Mutating a minibinder against the tryptophan synthase alpha chain

A tyrosine in a loop of the tryptophan synthase alpha chain was the landmark of the site studied here. Around it lay further loops rich in glycine and proline, bordered by charged side chains. The binder was a helical protein of 64 residues. All structures and outcomes came from computer prediction, and none from a binding experiment.

The target sequence was: MSEFFRGRGPADPGLALFLNAGDPGLDLLADLVTALDEAGVDCLELAVPFPDSPTDGPVVRRSARRALDTGVDLDAVLAFVARVRPALRHTRIALLADWGHSVRAVGLEEFLRRAQGAGADATLLHGLPPLARPRYLEAAERIGQPVVTTCYPGSAPEVLAESARYASAYLYLVAHYGRSGTAPPDRAHLAPVLARLRESARAPLAVGFGVRTAADVKAMGALGADAAIVGSALVAEVERSLDSGRDPIEALVSFTGGLRPAPAGRGDEQSLTHTHQGESDAGSQA

The starting binder sequence was: MKFSDKKVQFFAEIFKYHFSDVDIKDLKELKEKLEDFISDFAKEMGLNEEEEEEFVEQIIKKLR

Computed backbone of the complex, before any changes:
Amino acid sequence: MSEFFRGRGPADPGLALFLNAGDPGLDLLADLVTALDEAGVDCLELAVPFPDSPTDGPVVRRSARRALDTGVDLDAVLAFVARVRPALRHTRIALLADWGHSVRAVGLEEFLRRAQGAGADATLLHGLPPLARPRYLEAAERIGQPVVTTCYPGSAPEVLAESARYASAYLYLVAHYGRSGTAPPDRAHLAPVLARLRESARAPLAVGFGVRTAADVKAMGALGADAAIVGSALVAEVERSLDSGRDPIEALVSFTGGLRPAPAGRGDEQSLTHTHQGESDAGSQA
Amino acid sequence: MKFSDKKVQFFAEIFKYHFSDVDIKDLKELKEKLEDFISDFAKEMGLNEEEEEEFVEQIIKKLR
């Protein structure tokens, strides 16, 4: 049974948050991760930064550049995970790594063993060539490292079934969700895809791309998802905090609290400020 | 132009794997499916309608 999103489901969807390791810098990030854990964030998708991502928009690319400028590499991120993971009571870490920049040269098995040894609760490979996918999934299964798989609503039925079968941490359904400031579009077409995935999946179903608000999170649950994934909107909050000199920890805790208002009181939903930035769920690109 | 060959190739490979049931000989269907797939990424990249169409056409050339 997956360690991710335990106790979550469509009626109470979990949250996964994406950040590049090193943005904010690793010492401040350690404090931030602790605060997010205390706030009940279910998953941190923690990325090893890499240059010139083909799938990321400007916000996430600037974030990766800031992290790279501090010298963060795979070894530093693994050391960071090993440093912070033992104290986390709720939050699970999915280590996101790019095939070409971080994994290929080290080797699949060595990468997986090092990720597991550092305490990463799962790996999410992005940029994985289709020809390498079977080797990755087989090695991860043999080693016992949980993996996140990705697919798209339009993926062929065979690819949907494969993605659901091999997801041992969670399945990331990469879906458009996103017109900030407008009435939400009808996403009813996602419901049958999620229902089909549910038939094959033994791990939670997470939907990402364009999630920015509590309404977005609730909508993902209504469609049948166990969790919502917040990408570039969170990265943009880090950037704004750094640019304005505000405390990123306070800003991000406030932002995430606004995504799941307290269930006891309906009167509290207005206490949170939402800010929409161009979202780069190209970061969901694994 | 915002489209390196590496970026175009990346999206072509993802599309080919995930949308393997699309017949690349049927240009109308291919373009339709590819436009749907690309639209979220184009928005994120800040592409206007003309730039998005150019991006799609470059990916089609890689697929065919």

In the starting model, that tyrosine, target Y152, lay against binder I14 and H18 in the first helix and F37 in the second. Binder F10 and F11 covered target P54 and T55, while the loop after the first helix ran along target G154 and A156. Each mutant was compared with the baseline, meaning the best design up to that point. Mutated positions always refer to the binder.

The mutant with D to N at position 40 ranked higher. In the second helix, the aspartate had rested against target H176 and F209. The asparagine met target V174 and formed a hydrogen bond with the backbone of H176, and binder E44 gained one with target S232. A neutral amide is cheaper to bury than a carboxylate and can donate hydrogen bonds, which may explain the predicted gain. This mutant became the baseline.

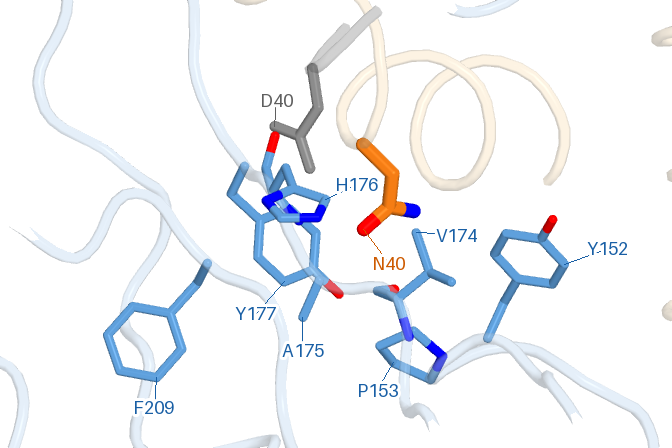
D to N at position 40 near target V174, H176 and F209, with the old side chain in gray, the new one in orange and target residues in blue. In every panel, a dashed line is a polar contact in that particular model; some don't hold up in repeat predictions, and the text doesn't count them.

Changing Y to M at position 17 was predicted to be neutral. From the first helix, the tyrosine had lain against target P130, R133 and V159 and made hydrogen bonds with R133 and E162. Methionine kept only the P130 contact, while target S155 lost its packing with binder H18 and met F19 instead. The exposed hydrogen bonds may have been worth little, since water competes for such partners. Y17 was retained.

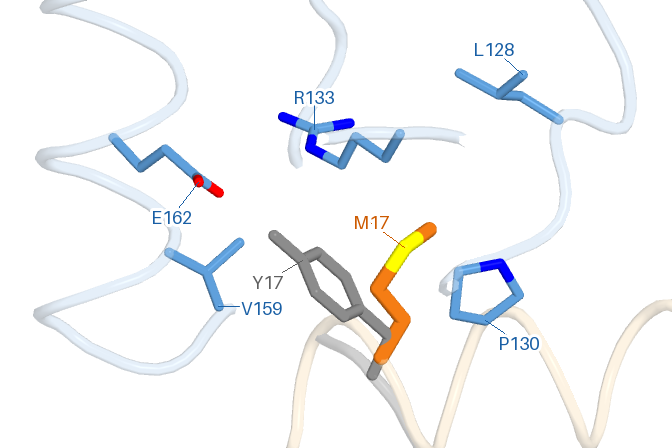
Y to M at position 17, with target P130, R133, V159 and E162.

Predicted binding was weaker with F to N at position 37. The phenylalanine had packed against target Y152, whereas the asparagine made a hydrogen bond with the backbone of target G154. Other contacts appeared, including binder F15 against Y152 and binder K33 with the G154 backbone. These apparently did not make up for the loss of a broad nonpolar face beside the tyrosine, and the mutation was dropped.

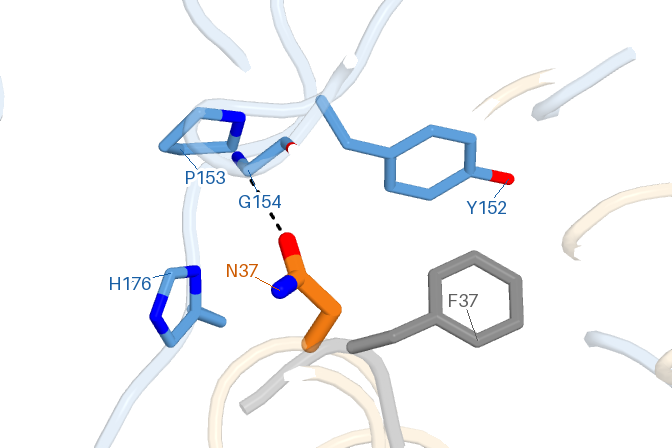
F to N at position 37 beside target Y152, P153 and G154.

A mutant combining F to L at position 19, F to L at position 37, K to R at position 43 and E to D at position 52 gave a large predicted loss. In the baseline, binder F19 and F37 had covered target G154 and Y152, K43 had made a backbone hydrogen bond with target G178, and E52 in the third helix had formed a salt bridge with target R179. The mutant could not be placed reliably on the target. Each change looked conservative, but together they removed two rings and shortened an acidic side chain. No single cause could be identified, and none of the mutations was kept.

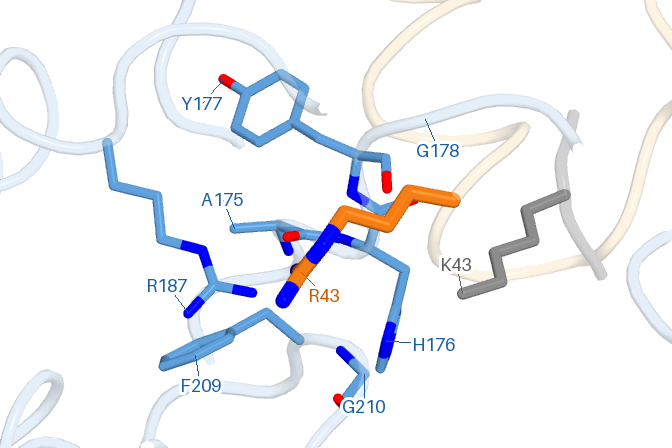
K to R at position 43 near target H176, Y177 and G178, with the mutant superimposed on the baseline pose.

Replacing D with N at position 21 produced a predicted gain. The aspartate, in the loop after the first helix, had packed on target A156, and the asparagine only grazed A156 and P157. The contacts therefore did not explain the result, although removing a negative charge near target E158 might have contributed. The baseline now carried N21 and N40.

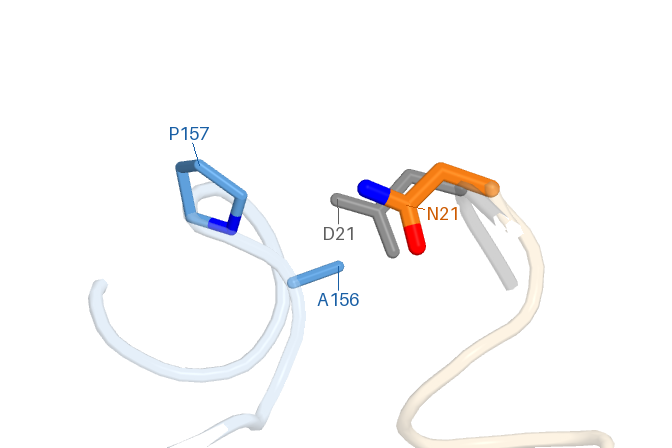
D to N at position 21, next to target A156 and P157.

With K to N at position 43, the ranking was essentially unchanged. Both side chains lay against target H176 from the second helix, but the lysine had also placed its charge near target R212. Relieving that repulsion brought no evident benefit, perhaps because a flexible, solvated lysine paid little for it. K43 stayed in the baseline.

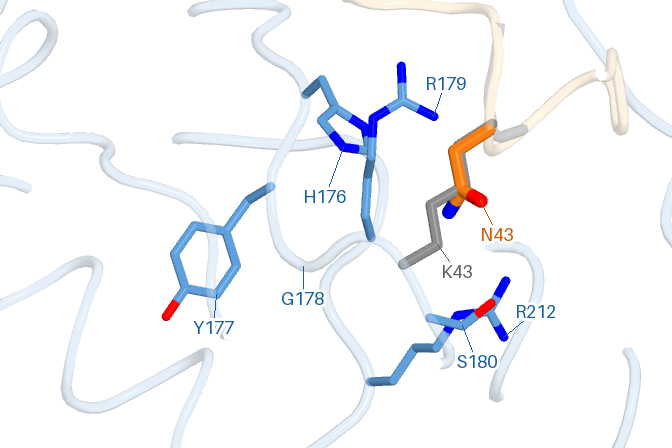
K to N at position 43, with target H176, G178 and R212.

The mutation of F to R at position 41 was predicted to be strongly deleterious. This phenylalanine in the second helix had filled a largely nonpolar patch formed by target T55, Y152, V174 and F209. With arginine, no dependable binding arrangement emerged. Burying a charged group among those side chains would probably be costly, and the mutation was discarded.

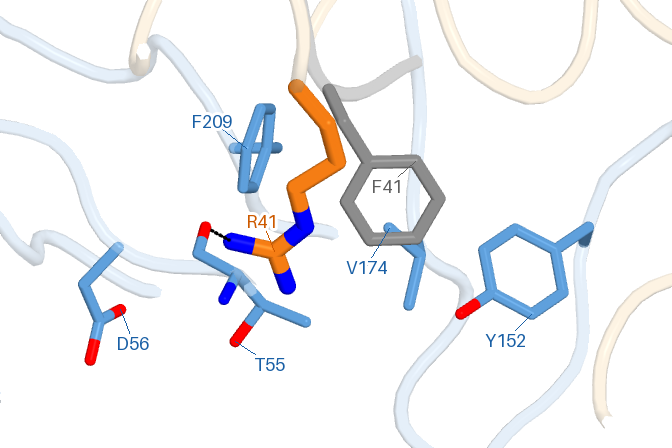
F to R at position 41 among target T55, Y152, V174 and F209.

The mutant with F to L at position 41 ranked far lower. Leucine only brushed target Y152 and V174 and lost the contacts with T55 and F209. Taken with the arginine result, this suggested that hydrophobicity alone was insufficient, and that the patch called for the size and flat shape of the ring. F41 remained.

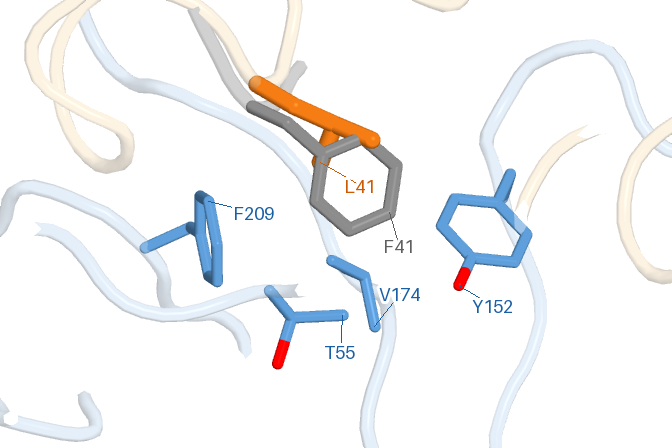
F to L at position 41, with target T55, Y152, V174 and F209.

Substituting F to H at position 19 weakened predicted binding. The phenylalanine in the binder loop had lain over target G154, and the histidine formed a hydrogen bond with its backbone instead. Binder S20 also gained a hydrogen bond with target E158, and binder E52 met target R179. Because glycine leaves the backbone exposed, a larger, less polar ring may have covered it more favorably. The histidine was not adopted.

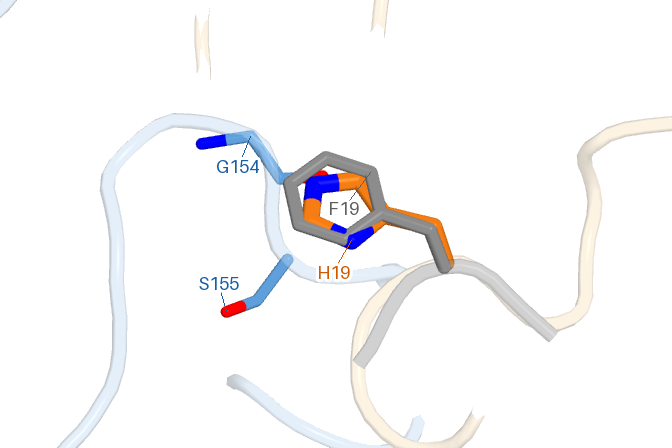
F to H at position 19 beside target G154 and S155.

A large predicted loss followed from H to I at position 18. At the end of the first helix, the histidine had nestled among target C151, Y152, S155 and V159, with a hydrogen bond to S155 and a backbone hydrogen bond to A156. The isoleucine mutant had no trustworthy pose. A branched aliphatic side chain could probably reproduce neither the flat fit nor the polar interaction of the imidazole, so H18 was kept.

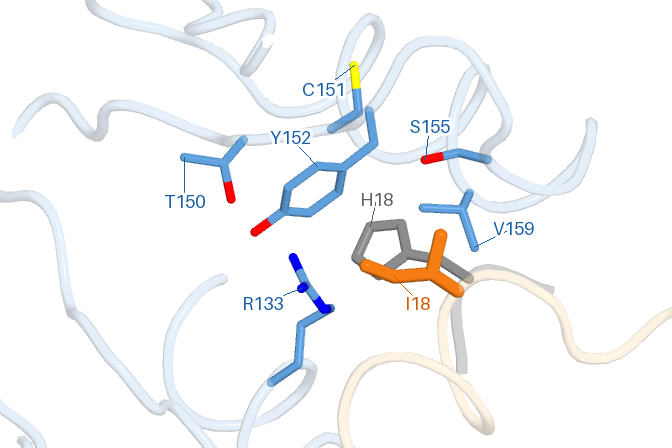
H to I at position 18, surrounded by target C151, Y152, S155 and V159.

Together, I to T at position 14, F to Y at position 19, K to V at position 43 and G to E at position 46 strengthened predicted binding. Binder T14 still touched target Y152, and Y19 preserved a six-membered ring over target G154. V43 lay against target G178 and R179 rather than H176, with no charge to oppose R212. In the loop after the second helix, E46 reached target P58, where glycine had made no lasting contact. Binder E52 also gained a salt bridge with target R179. Added packing and better charge pairing may both have helped, but no mutation could be credited individually. All four entered the baseline.

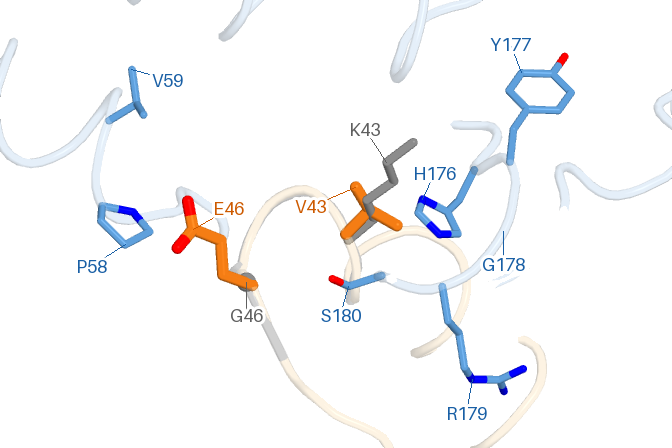
K to V at position 43 and G to E at position 46, with target P58, V59, G178 and R179.

The change of N to H at position 21 left predicted binding about the same. Histidine sat more fully against target A156, which asparagine had only skimmed. The two largely uncharged side chains seemed interchangeable at this edge of the interface, and the baseline kept N21.

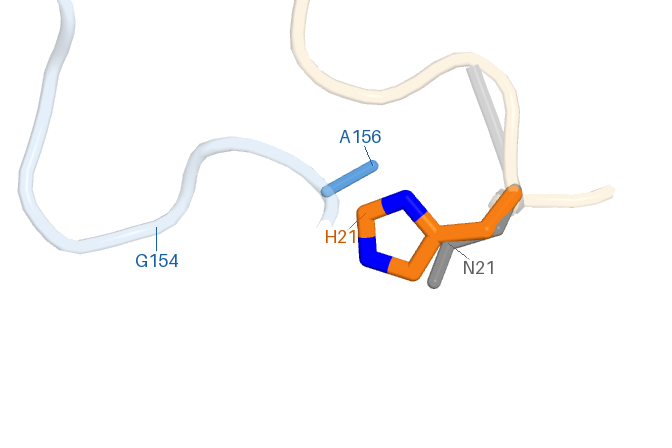
N to H at position 21 near target G154 and A156.

Introducing A to R at position 42 was expected neither to help nor to hurt. Neither residue made a persistent target contact from this part of the second helix. The salt bridge between binder E52 and target R179 disappeared without evident cost, suggesting that it contributed little. The mutation was not carried forward.

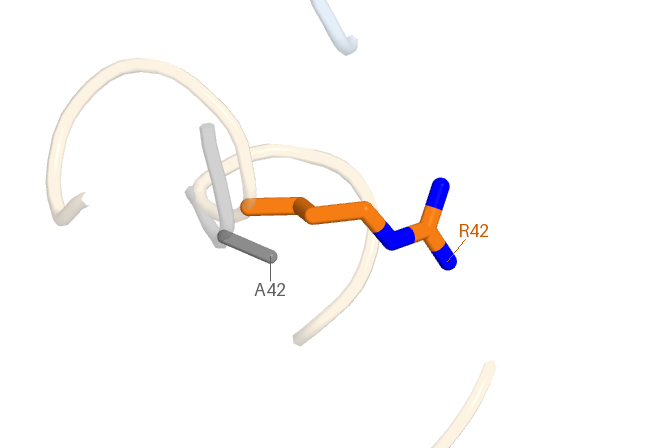
A to R at position 42, with no target residue close enough to be drawn.

The combination of N to Q at position 21, F to V at position 37, A to E at position 42 and E to A at position 44 ranked far below the baseline, and its placement was uncertain. Binder N21 had hardly touched the target, and A42 had no steady contact. By contrast, F37 had packed on target Y152, while E44, despite lying near the like charge of target D56, had met F209 and formed hydrogen bonds with S232 and, through its backbone, G57. The changes at positions 37 and 44 were thus the likelier causes, although their effects could not be separated. The set was discarded.

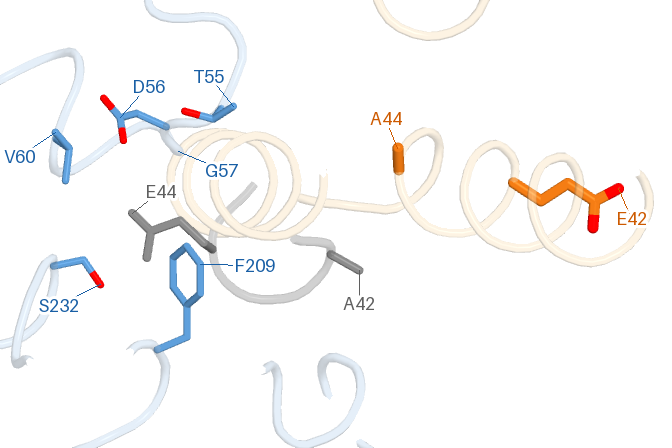
E to A at position 44 and A to E at position 42 near target D56, G57, F209 and S232, with the mutant superimposed on the baseline pose.

Predicted binding was much weaker for the mutant with F to Y at position 10, F to A at position 11 and F to N at position 37. Both phenylalanines in the first helix had covered target P54 and T55, with F10 extending to H126 and G127. No reliable complex was obtained. Asparagine at position 37 had already been deleterious alone in an earlier baseline, so the loss could not be assigned to the other two, although removing the F11 ring plausibly added to it. The baseline was unchanged.

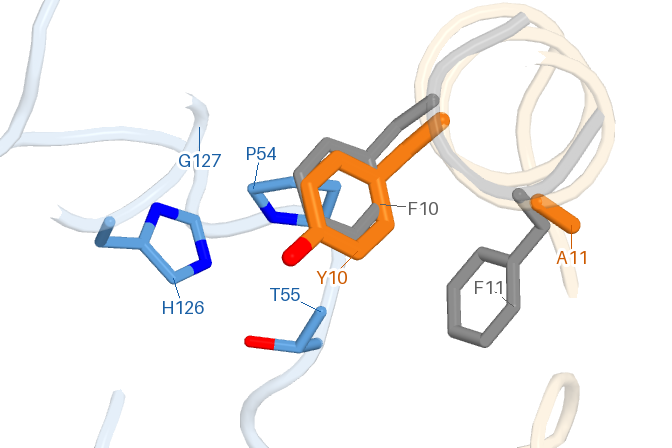
F to Y at position 10 and F to A at position 11, with target P54, T55, H126 and G127.

Exchanging Q for L at position 58 made no appreciable difference to the ranking. This position in the third helix had no sustained contact with the target in either form, so the added hydrophobic surface had no target partner. Q58 was retained.

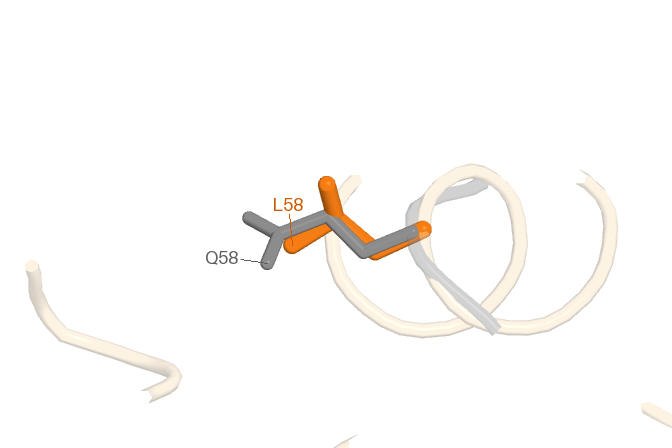
Q to L at position 58, with no target residue within drawing range.

A mutant carrying S to P at position 20, N to H at position 21 and K to G at position 33 ranked higher. In the binder loop, P20 packed on target A156, which serine had only grazed, and H21 formed a hydrogen bond with target E158. Position 33 in the second helix stayed clear of the target. Binder S39 and N40 gained contacts with target Y177, and V43 made a backbone hydrogen bond with H176, while binder F10 left target P54 and Y17 lost its hydrogen bond with R133. Proline may have stiffened the loop in a useful shape. Since H21 alone had been neutral, the predicted gain probably involved one or both of the other changes. All three were kept.

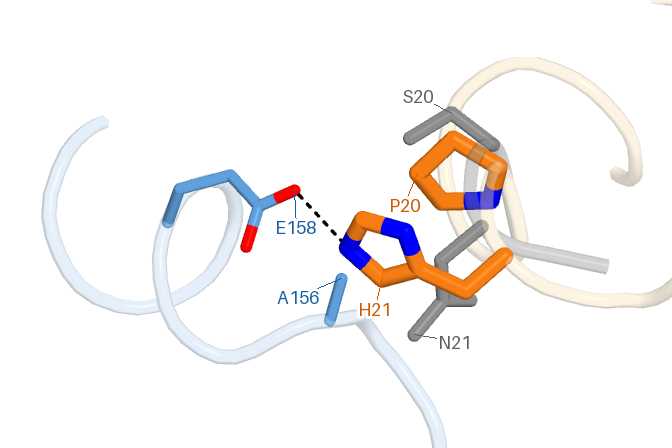
S to P at position 20 and N to H at position 21, beside target A156 and E158.

This mutant was the best design overall, ranking far above the start with a confidently predicted interface. Its new residues were T14, Y19, P20, H21, G33, N40, V43 and E46.

Its sequence was: MKFSDKKVQFFAETFKYHYPHVDIKDLKELKEGLEDFISNFAVEMELNEEEEEEFVEQIIKKLR

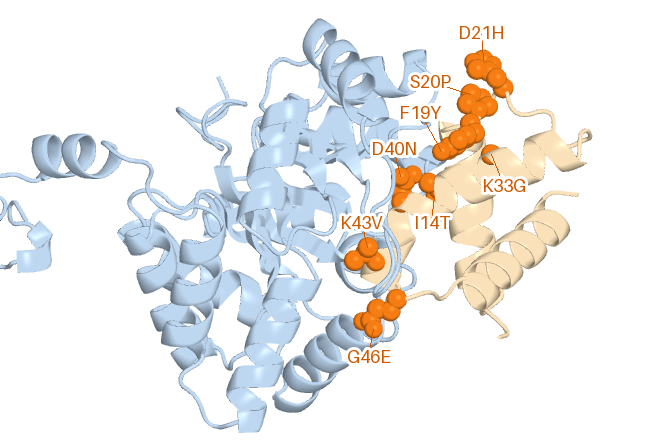
The whole final complex, with the target in pale blue, the binder in pale orange and side chains that differ from the start as orange spheres.

Overall, the predictions favored a binder that surrounded target Y152 with rings: phenylalanine at position 41 against the patch shared with T55 and V174, phenylalanine at position 37, and histidine at position 18, where it also bonded to target S155. They favored phenylalanine or tyrosine at position 19 over target G154, a neutral amide at position 40 beside the target H176 backbone, and an uncharged residue at position 21. Binder F10, F11 and E44 remained in the interface but were never tested alone, and the support for T14, P20, G33, V43 and E46 came only from combinations. Positions 17, 42, 43 and 58 tolerated the single changes tried. The predictions argued against placing a charge or a smaller side chain at position 41, putting a branched aliphatic residue at position 18, and trading the ring packing at positions 19 and 37 for a hydrogen bond.